Engineer: The target is a CS domain-containing protein from Pteriomorphia, possibly just one domain of it.

Target sequence: MGDEAAKNIVEPAYLCDEKKKDGYVHVIVSAKGLKTSRSLKGMKIIRKAENAVVNSTFDERSMEVTITGLDKGSLKGKCYQLKIKKLPHDIVKDKSYMEVEDDRVVLYLNKKEKESWYPELESGLETEEDEGETENP

Starting antibody Fv: VH: QVQLQESGAGLVKPSETLSLTCGVAGGSIIGYIWSWIRQPPGKGLEWIGEILYNGITLYNPSLKSRVTISVDTSKSQFSLKLSSVTAADTAVYYCARVKLIDGVIKGLDYWGQGTLVTVSS VL: DIQMTQSPSILSASVGDRVTITCRASQSVGSSLAWYQQKPGKAPTLVIYDATTLQSGVPSRFSGTESGTEFTLTISSLQPDDFATYYCQQVYSDNLTFGQGTKLEIK

Structure prediction before any mutation:
């Protein structure tokens, strides 16, 4: 990790839903210009980021993703970080994962309890920590 | 140097099954992806499908209901079966290797010479 | 499915000409595009992969470009050996579709 990447960190736009995989919340992170290609990894074909390094970490109630552009390509000099310090509910970190797609990264948060997160997702994952948000009841 | 050779019957009757084998010489079949492509006379190339060395397949959706691709690593061979053939399946059939650089799929770098299969009564 | 549309279908040219063949994808394929050359009665051979990278052994008069969903193959000074049919292929999706081909003929 270079010092220049840390100085240019930008929080990306994102969306959340529960519609793709049963038992999961999806955090869909915008990364315009992210390119992927088909890659053989072990015994299956996956999509691999070609112009950025994408890292994710998951804990029981937090997550982080970073997208760091390589020295070449459409993401050169770009570094995106989304860090959600306090998720509304617990996740199972060992069953949570991420996948890359063109122009986006999708994080799959495995819900510890099956209940829907939709009331909390409408309030925004990070805004729950700030208390400065205007409430809508 | 990797060499691929198609073999099988050149004449198949309508409604029967087309069956071809591709022999792989001069390199390993393990660690690669293998593909079948066809070309009707005077027409363009059509991707039929591919198989990973472990047996996992992907097929052209337009052919999927009729296609089976298999691999036999002990014989260094992979094969194609296309069921319920019609005259529209008359084509030169090619086998090919998928090019990989650092695991990333790039295209088809080694091709067999092709074999014409004619579907006719 | 991703459709690959080549133009022109037939191109007549003379030895020494600069020729350009275009391939357009119906949606983004990134740089996951290959070009093939096929001579009559022969199997195709790989010319370019990653949209712009020459396959080993391919003469430097061949080049590729990409811009969005549009890709080109250019031969800077046409040689007798270059009269053939050219195909693009996207290798981005799980259905590896080819363009319909461009036949390059001697004028």

Where is the site?

Analyst: It centres on target strand and loop residues from Lys35 to Glu50, plus Asp102. Numbering is sequential along each chain rather than by antibody convention. Every structure here, and every gain, loss or lack of change, is computed rather than measured.

Engineer: The first design combines VH G103I, VH I105Q and VL S93D. In CDR-H3, Gly103 hydrogen-bonds to target Ser39 and Leu40, and Ile105 lies against target Arg38. The backbones of VH Ile105 and VL Ser93 both bond to that arginine. What happens?

Analyst: Predicted binding is far weaker, and the start remains the parent sequence, the best so far. No reliable pose emerges, and no substitution can be singled out.

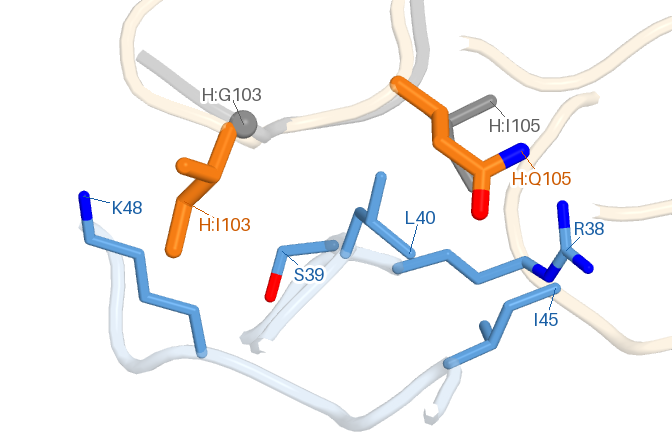
VH G103I and I105Q, with old side chains gray, new ones orange, and target Arg38, Ser39, Leu40, Ile45 and Lys48 blue. Here and below, any dashes link polar atoms that lie close in one sampled model; the text goes by what most predictions agree on, which may be fewer bonds.

Engineer: What about VH Y53F in CDR-H2? The tyrosine hydrogen-bonds to the backbone of target Gly42.

Analyst: Predicted binding is about the same, so tyrosine stays. Phenylalanine loses that bond but rests against target Met43, which may compensate.

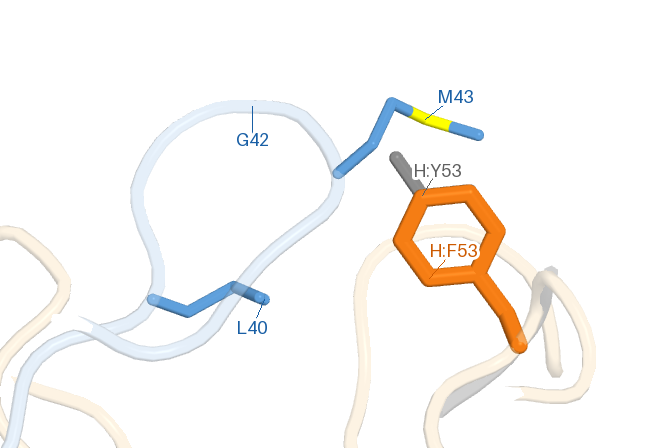
VH Y53F with target Leu40, Gly42 and Met43.

Engineer: Next come VH I33M, VH L52W and VL S28N. Both VH residues contact target Leu40 and Ile45, with Leu52 also reaching target Lys44. VL Ser28 grazes target Asp102.

Analyst: This design has much weaker predicted binding and is dropped. Its pose is uncertain. Tryptophan might crowd the hydrophobic patch, but its effect is not isolated.

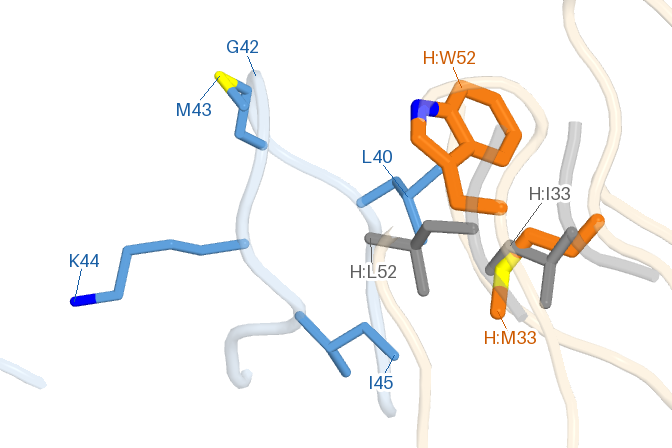
VH L52W and I33M with target Leu40, Gly42, Met43, Lys44 and Ile45.

Engineer: And VL G30N? This CDR-L1 glycine has no consistent target contact.

Analyst: Predicted binding is stronger, and G30N enters the parent sequence. Asparagine lies against target Lys35 and hydrogen-bonds to target Asp102 and the Thr36 backbone. Its amide can both donate and accept hydrogen bonds, which probably suits polar groups that glycine cannot reach.

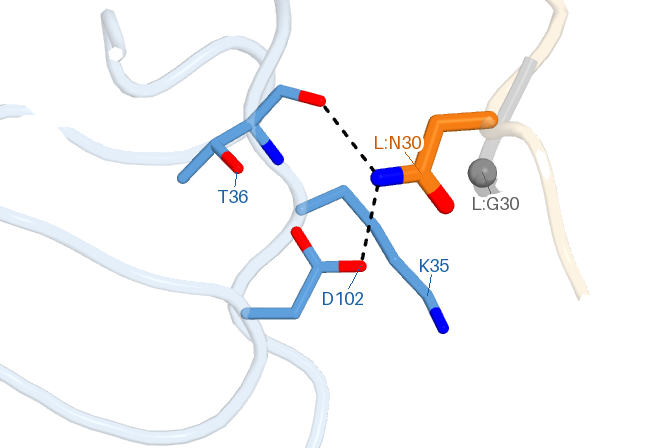
VL G30N with target Lys35, Thr36 and Asp102.

Engineer: How does VH G103H fare? The glycine's backbone bonds to target Ser39 and Leu40.

Analyst: There is little change in predicted binding, and glycine remains. Histidine keeps the Leu40 backbone bond and loses the Ser39 bond, suggesting that the latter is dispensable.

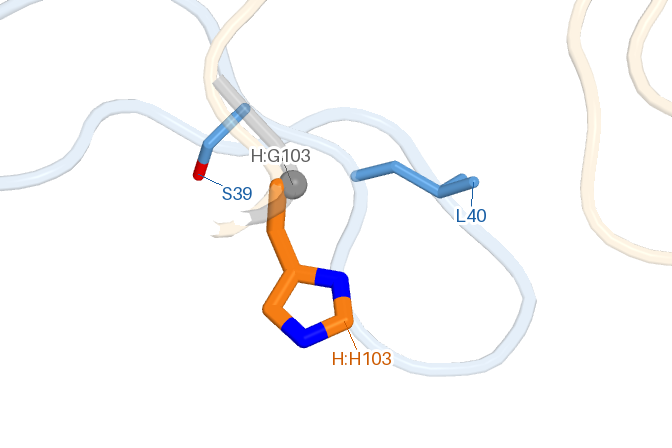
VH G103H with target Ser39 and Leu40.

Engineer: VH Glu50, in CDR-H2, forms a salt bridge with target Arg38. What does E50M do?

Analyst: It makes predicted binding far weaker, so glutamate stays. The complex cannot be placed with confidence. Methionine is uncharged, and likely leaves the arginine's positive charge without an important partner.

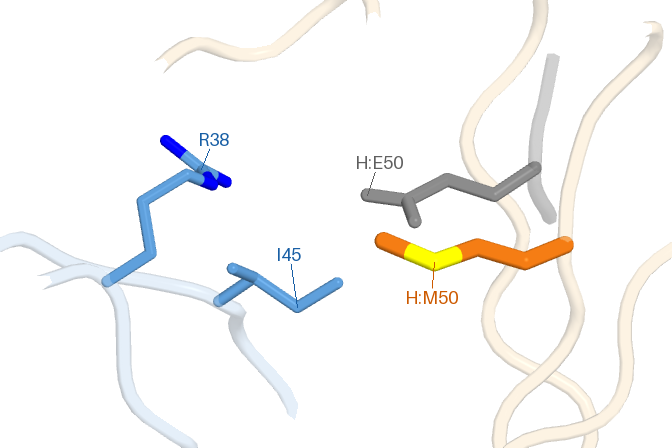
VH E50M with target Arg38 and Ile45.

Engineer: VL L96P changes a CDR-L3 leucine that rests against the same arginine.

Analyst: Predicted binding is stronger, so L96P joins VL G30N in the parent sequence. Proline only brushes target Arg38, and VH Gly103 loses its bond to target Ser39. These contacts don't explain the gain. Proline's restricted backbone may favor a useful loop shape.

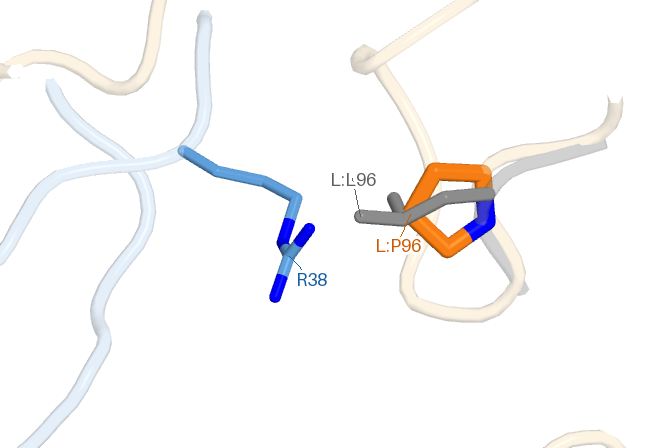
VL L96P with target Arg38.

Engineer: What of VH G31S, where a CDR-H1 glycine just grazes target Leu40?

Analyst: Predicted binding holds level, and the substitution is not kept. Serine's contact is equally faint, so the position seems peripheral.

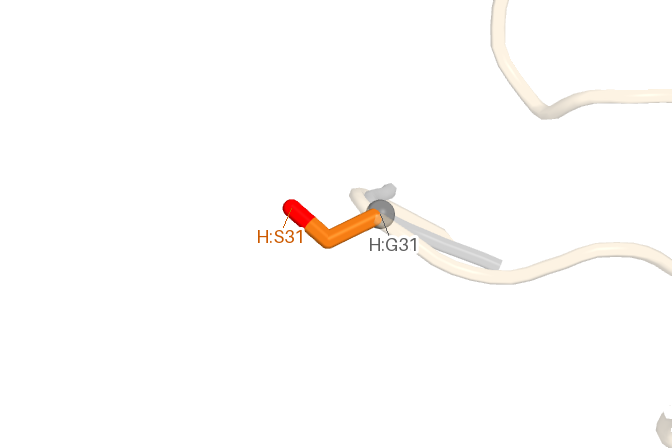
VH G31S, with no target residue near enough to draw.

Engineer: And VH L58M? This CDR-H2 leucine lightly touches target Arg38 and Ile45.

Analyst: The parent sequence stands, as predicted binding hardly moves. Methionine makes no lasting contact, and VL Ser93 loses its backbone bond to target Arg38. Those contacts apparently contribute little.

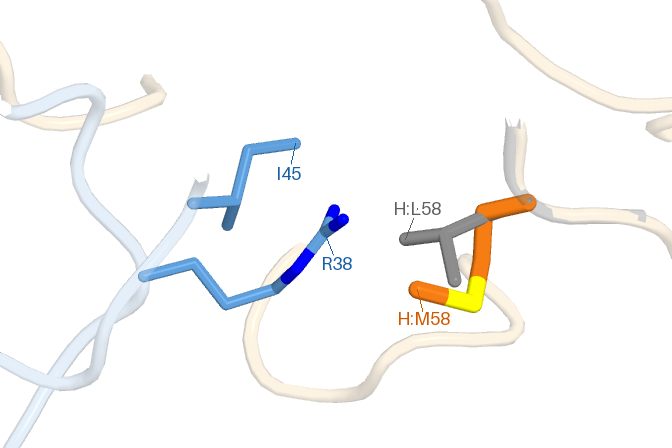
VH L58M with target Arg38 and Ile45.

Engineer: In CDR-H3, VH Asp102 bonds through its backbone to target Lys48. What follows from D102Q?

Analyst: Predicted binding is similar, and aspartate is retained. Glutamine merely skims target Ser39 and Lys48, so neither the charge nor that bond looks essential.

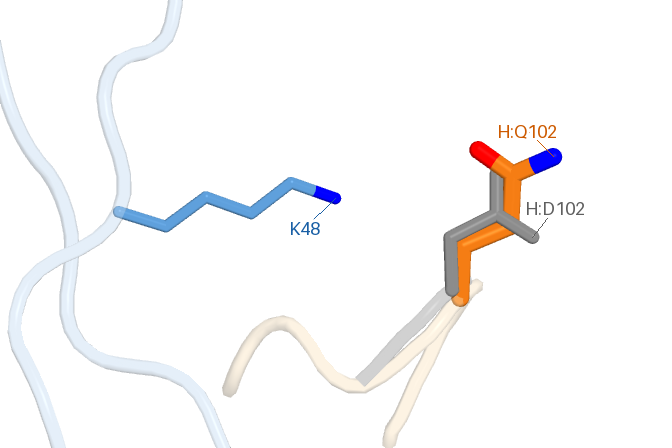
VH D102Q with target Lys48.

Engineer: VL D94Q replaces a CDR-L3 aspartate that forms a salt bridge with target Arg38.

Analyst: Predicted binding is essentially unchanged, so aspartate stays. Glutamine scarcely reaches the arginine, while VH Gly103 regains its bond to target Ser39. That may offset the loss, or this salt bridge may simply matter less than the one from VH Glu50.

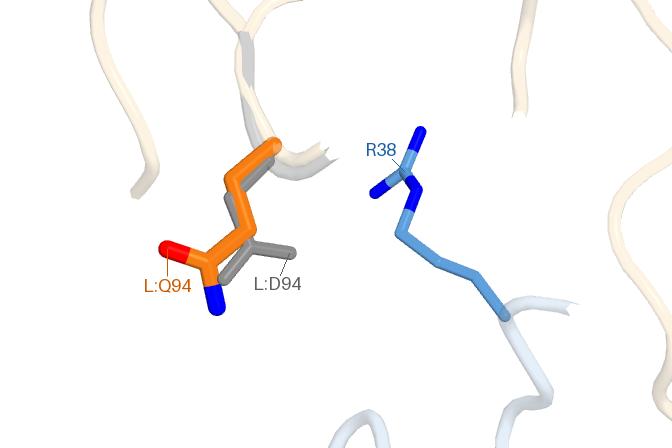
VL D94Q with target Arg38.

Engineer: Another design combines VH L52T, VH L58N and VL S32N. VH Leu52 contacts target Leu40, Lys44 and Ile45. VH Leu58 grazes target Arg38 and Ile45, and VL Ser32, in CDR-L1, grazes target Ser37.

Analyst: Together they give stronger predicted binding, and all enter the parent sequence. VL Asn32 hydrogen-bonds to target Ser37. VH Thr52 still meets target Leu40 and Ile45, VH Asn58 remains marginal, and VH Tyr53 loses a contact with target Met43. The new bond or the smaller threonine could help, but their contributions cannot be separated.

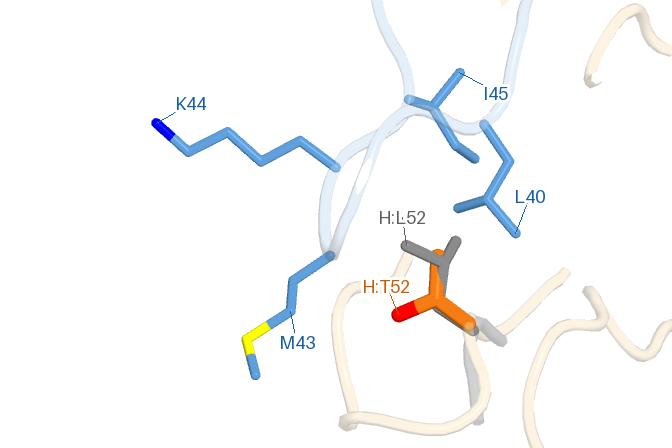
VH L52T with target Leu40, Met43, Lys44 and Ile45.

Engineer: How about VL Y92G? This CDR-L3 tyrosine lies against target Arg47 and Asp102, hydrogen-bonding to the aspartate and, through its backbone, to the arginine.

Analyst: Predicted binding is weaker, so tyrosine is kept. Glycine preserves only the backbone bond. VH Asp102 also loses its bond to target Lys48, though VL Asn32 gains packing against target Ser37. The missing ring and hydroxyl probably account for the decline.

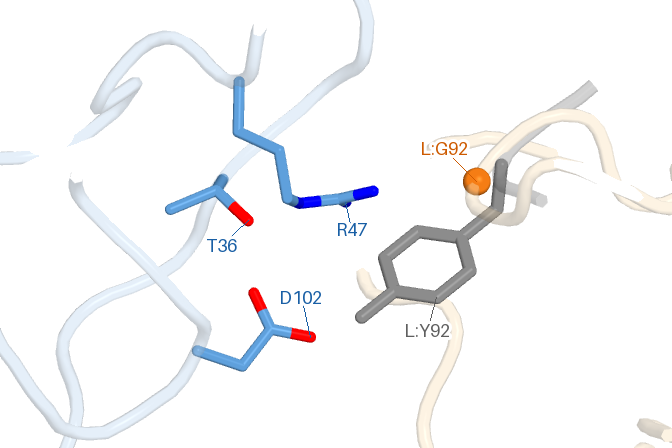
VL Y92G with target Thr36, Arg47 and Asp102.

Engineer: VH I105V shortens the isoleucine that rests on target Arg38 and pairs with its backbone.

Analyst: Predicted binding is comparable, and the parent sequence stands. Valine keeps both interactions, so a smaller branched hydrophobic side chain seems sufficient.

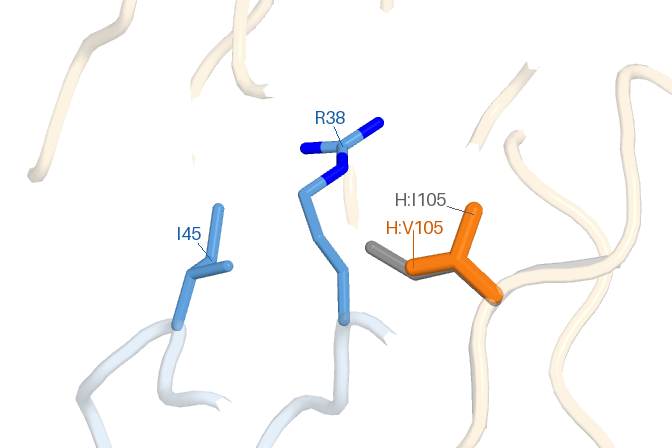
VH I105V with target Arg38 and Ile45.

Engineer: And VH G103S? In this parent sequence, the glycine pairs with the backbone of target Leu40.

Analyst: No real difference appears in predicted binding, so glycine remains. Serine preserves the pairing and adds a hydrogen bond to the same backbone, perhaps gaining no more than it gives up in bonds to water.

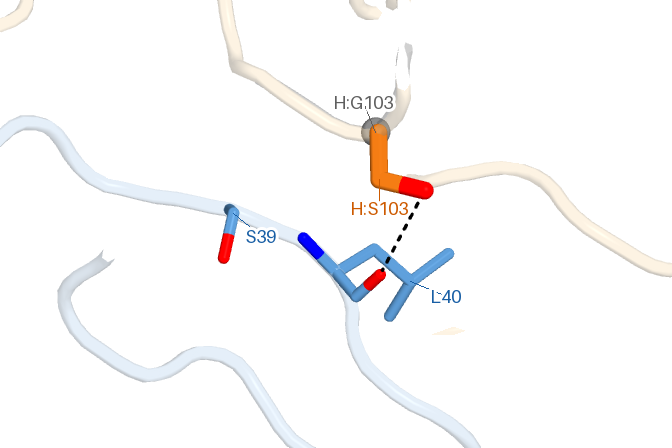
VH G103S with target Ser39 and Leu40.

Engineer: Which design ranks highest overall?

Analyst: The one carrying VH L52T and L58N with VL G30N, S32N and L96P. Its predicted binding is far stronger than the start's, and its interface is modelled with confidence.

Its sequence: VH: QVQLQESGAGLVKPSETLSLTCGVAGGSIIGYIWSWIRQPPGKGLEWIGEITYNGITNYNPSLKSRVTISVDTSKSQFSLKLSSVTAADTAVYYCARVKLIDGVIKGLDYWGQGTLVTVSS VL: DIQMTQSPSILSASVGDRVTITCRASQSVNSNLAWYQQKPGKAPTLVIYDATTLQSGVPSRFSGTESGTEFTLTISSLQPDDFATYYCQQVYSDNPTFGQGTKLEIK

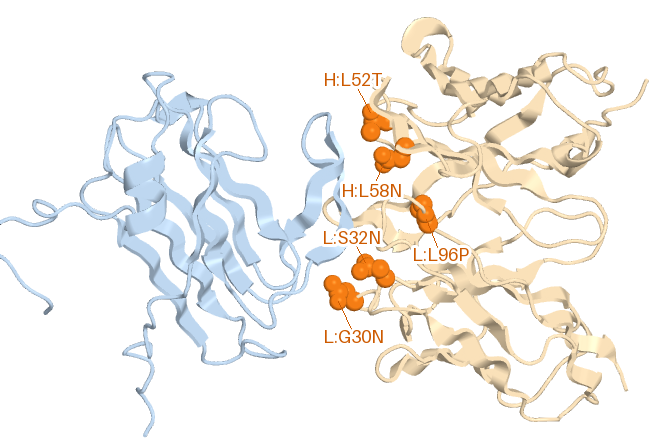
The whole final complex, with the target pale blue, the binder pale orange and side chains that differ from the start as orange spheres.

Engineer: So what does this target want from a binder?

Analyst: Around target Arg38, the predictions favor an acidic side chain at VH 50, isoleucine or valine at VH 105, and proline over leucine at VL 96. The charge at VL 94 appears optional.

The modelled hydrophobic patch at target Leu40 and Ile45 is covered by VH Ile33, Thr52, Tyr53 and Leu100. Nearby, VH Asn54 bonds to the target Met43 backbone, and VH 103 pairs with the Leu40 backbone whether it is glycine, histidine or serine.

On the polar side, the predictions favor asparagine at VL 30 and tyrosine at VL 92, both engaging target Asp102. VL Asn32 is supported only together with VH Thr52 and Asn58.

They argue against replacing VH Glu50 with methionine or stripping away the VL Tyr92 side chain. They also disfavor the combinations containing VH L52W or VH I105Q, though neither substitution can be blamed alone.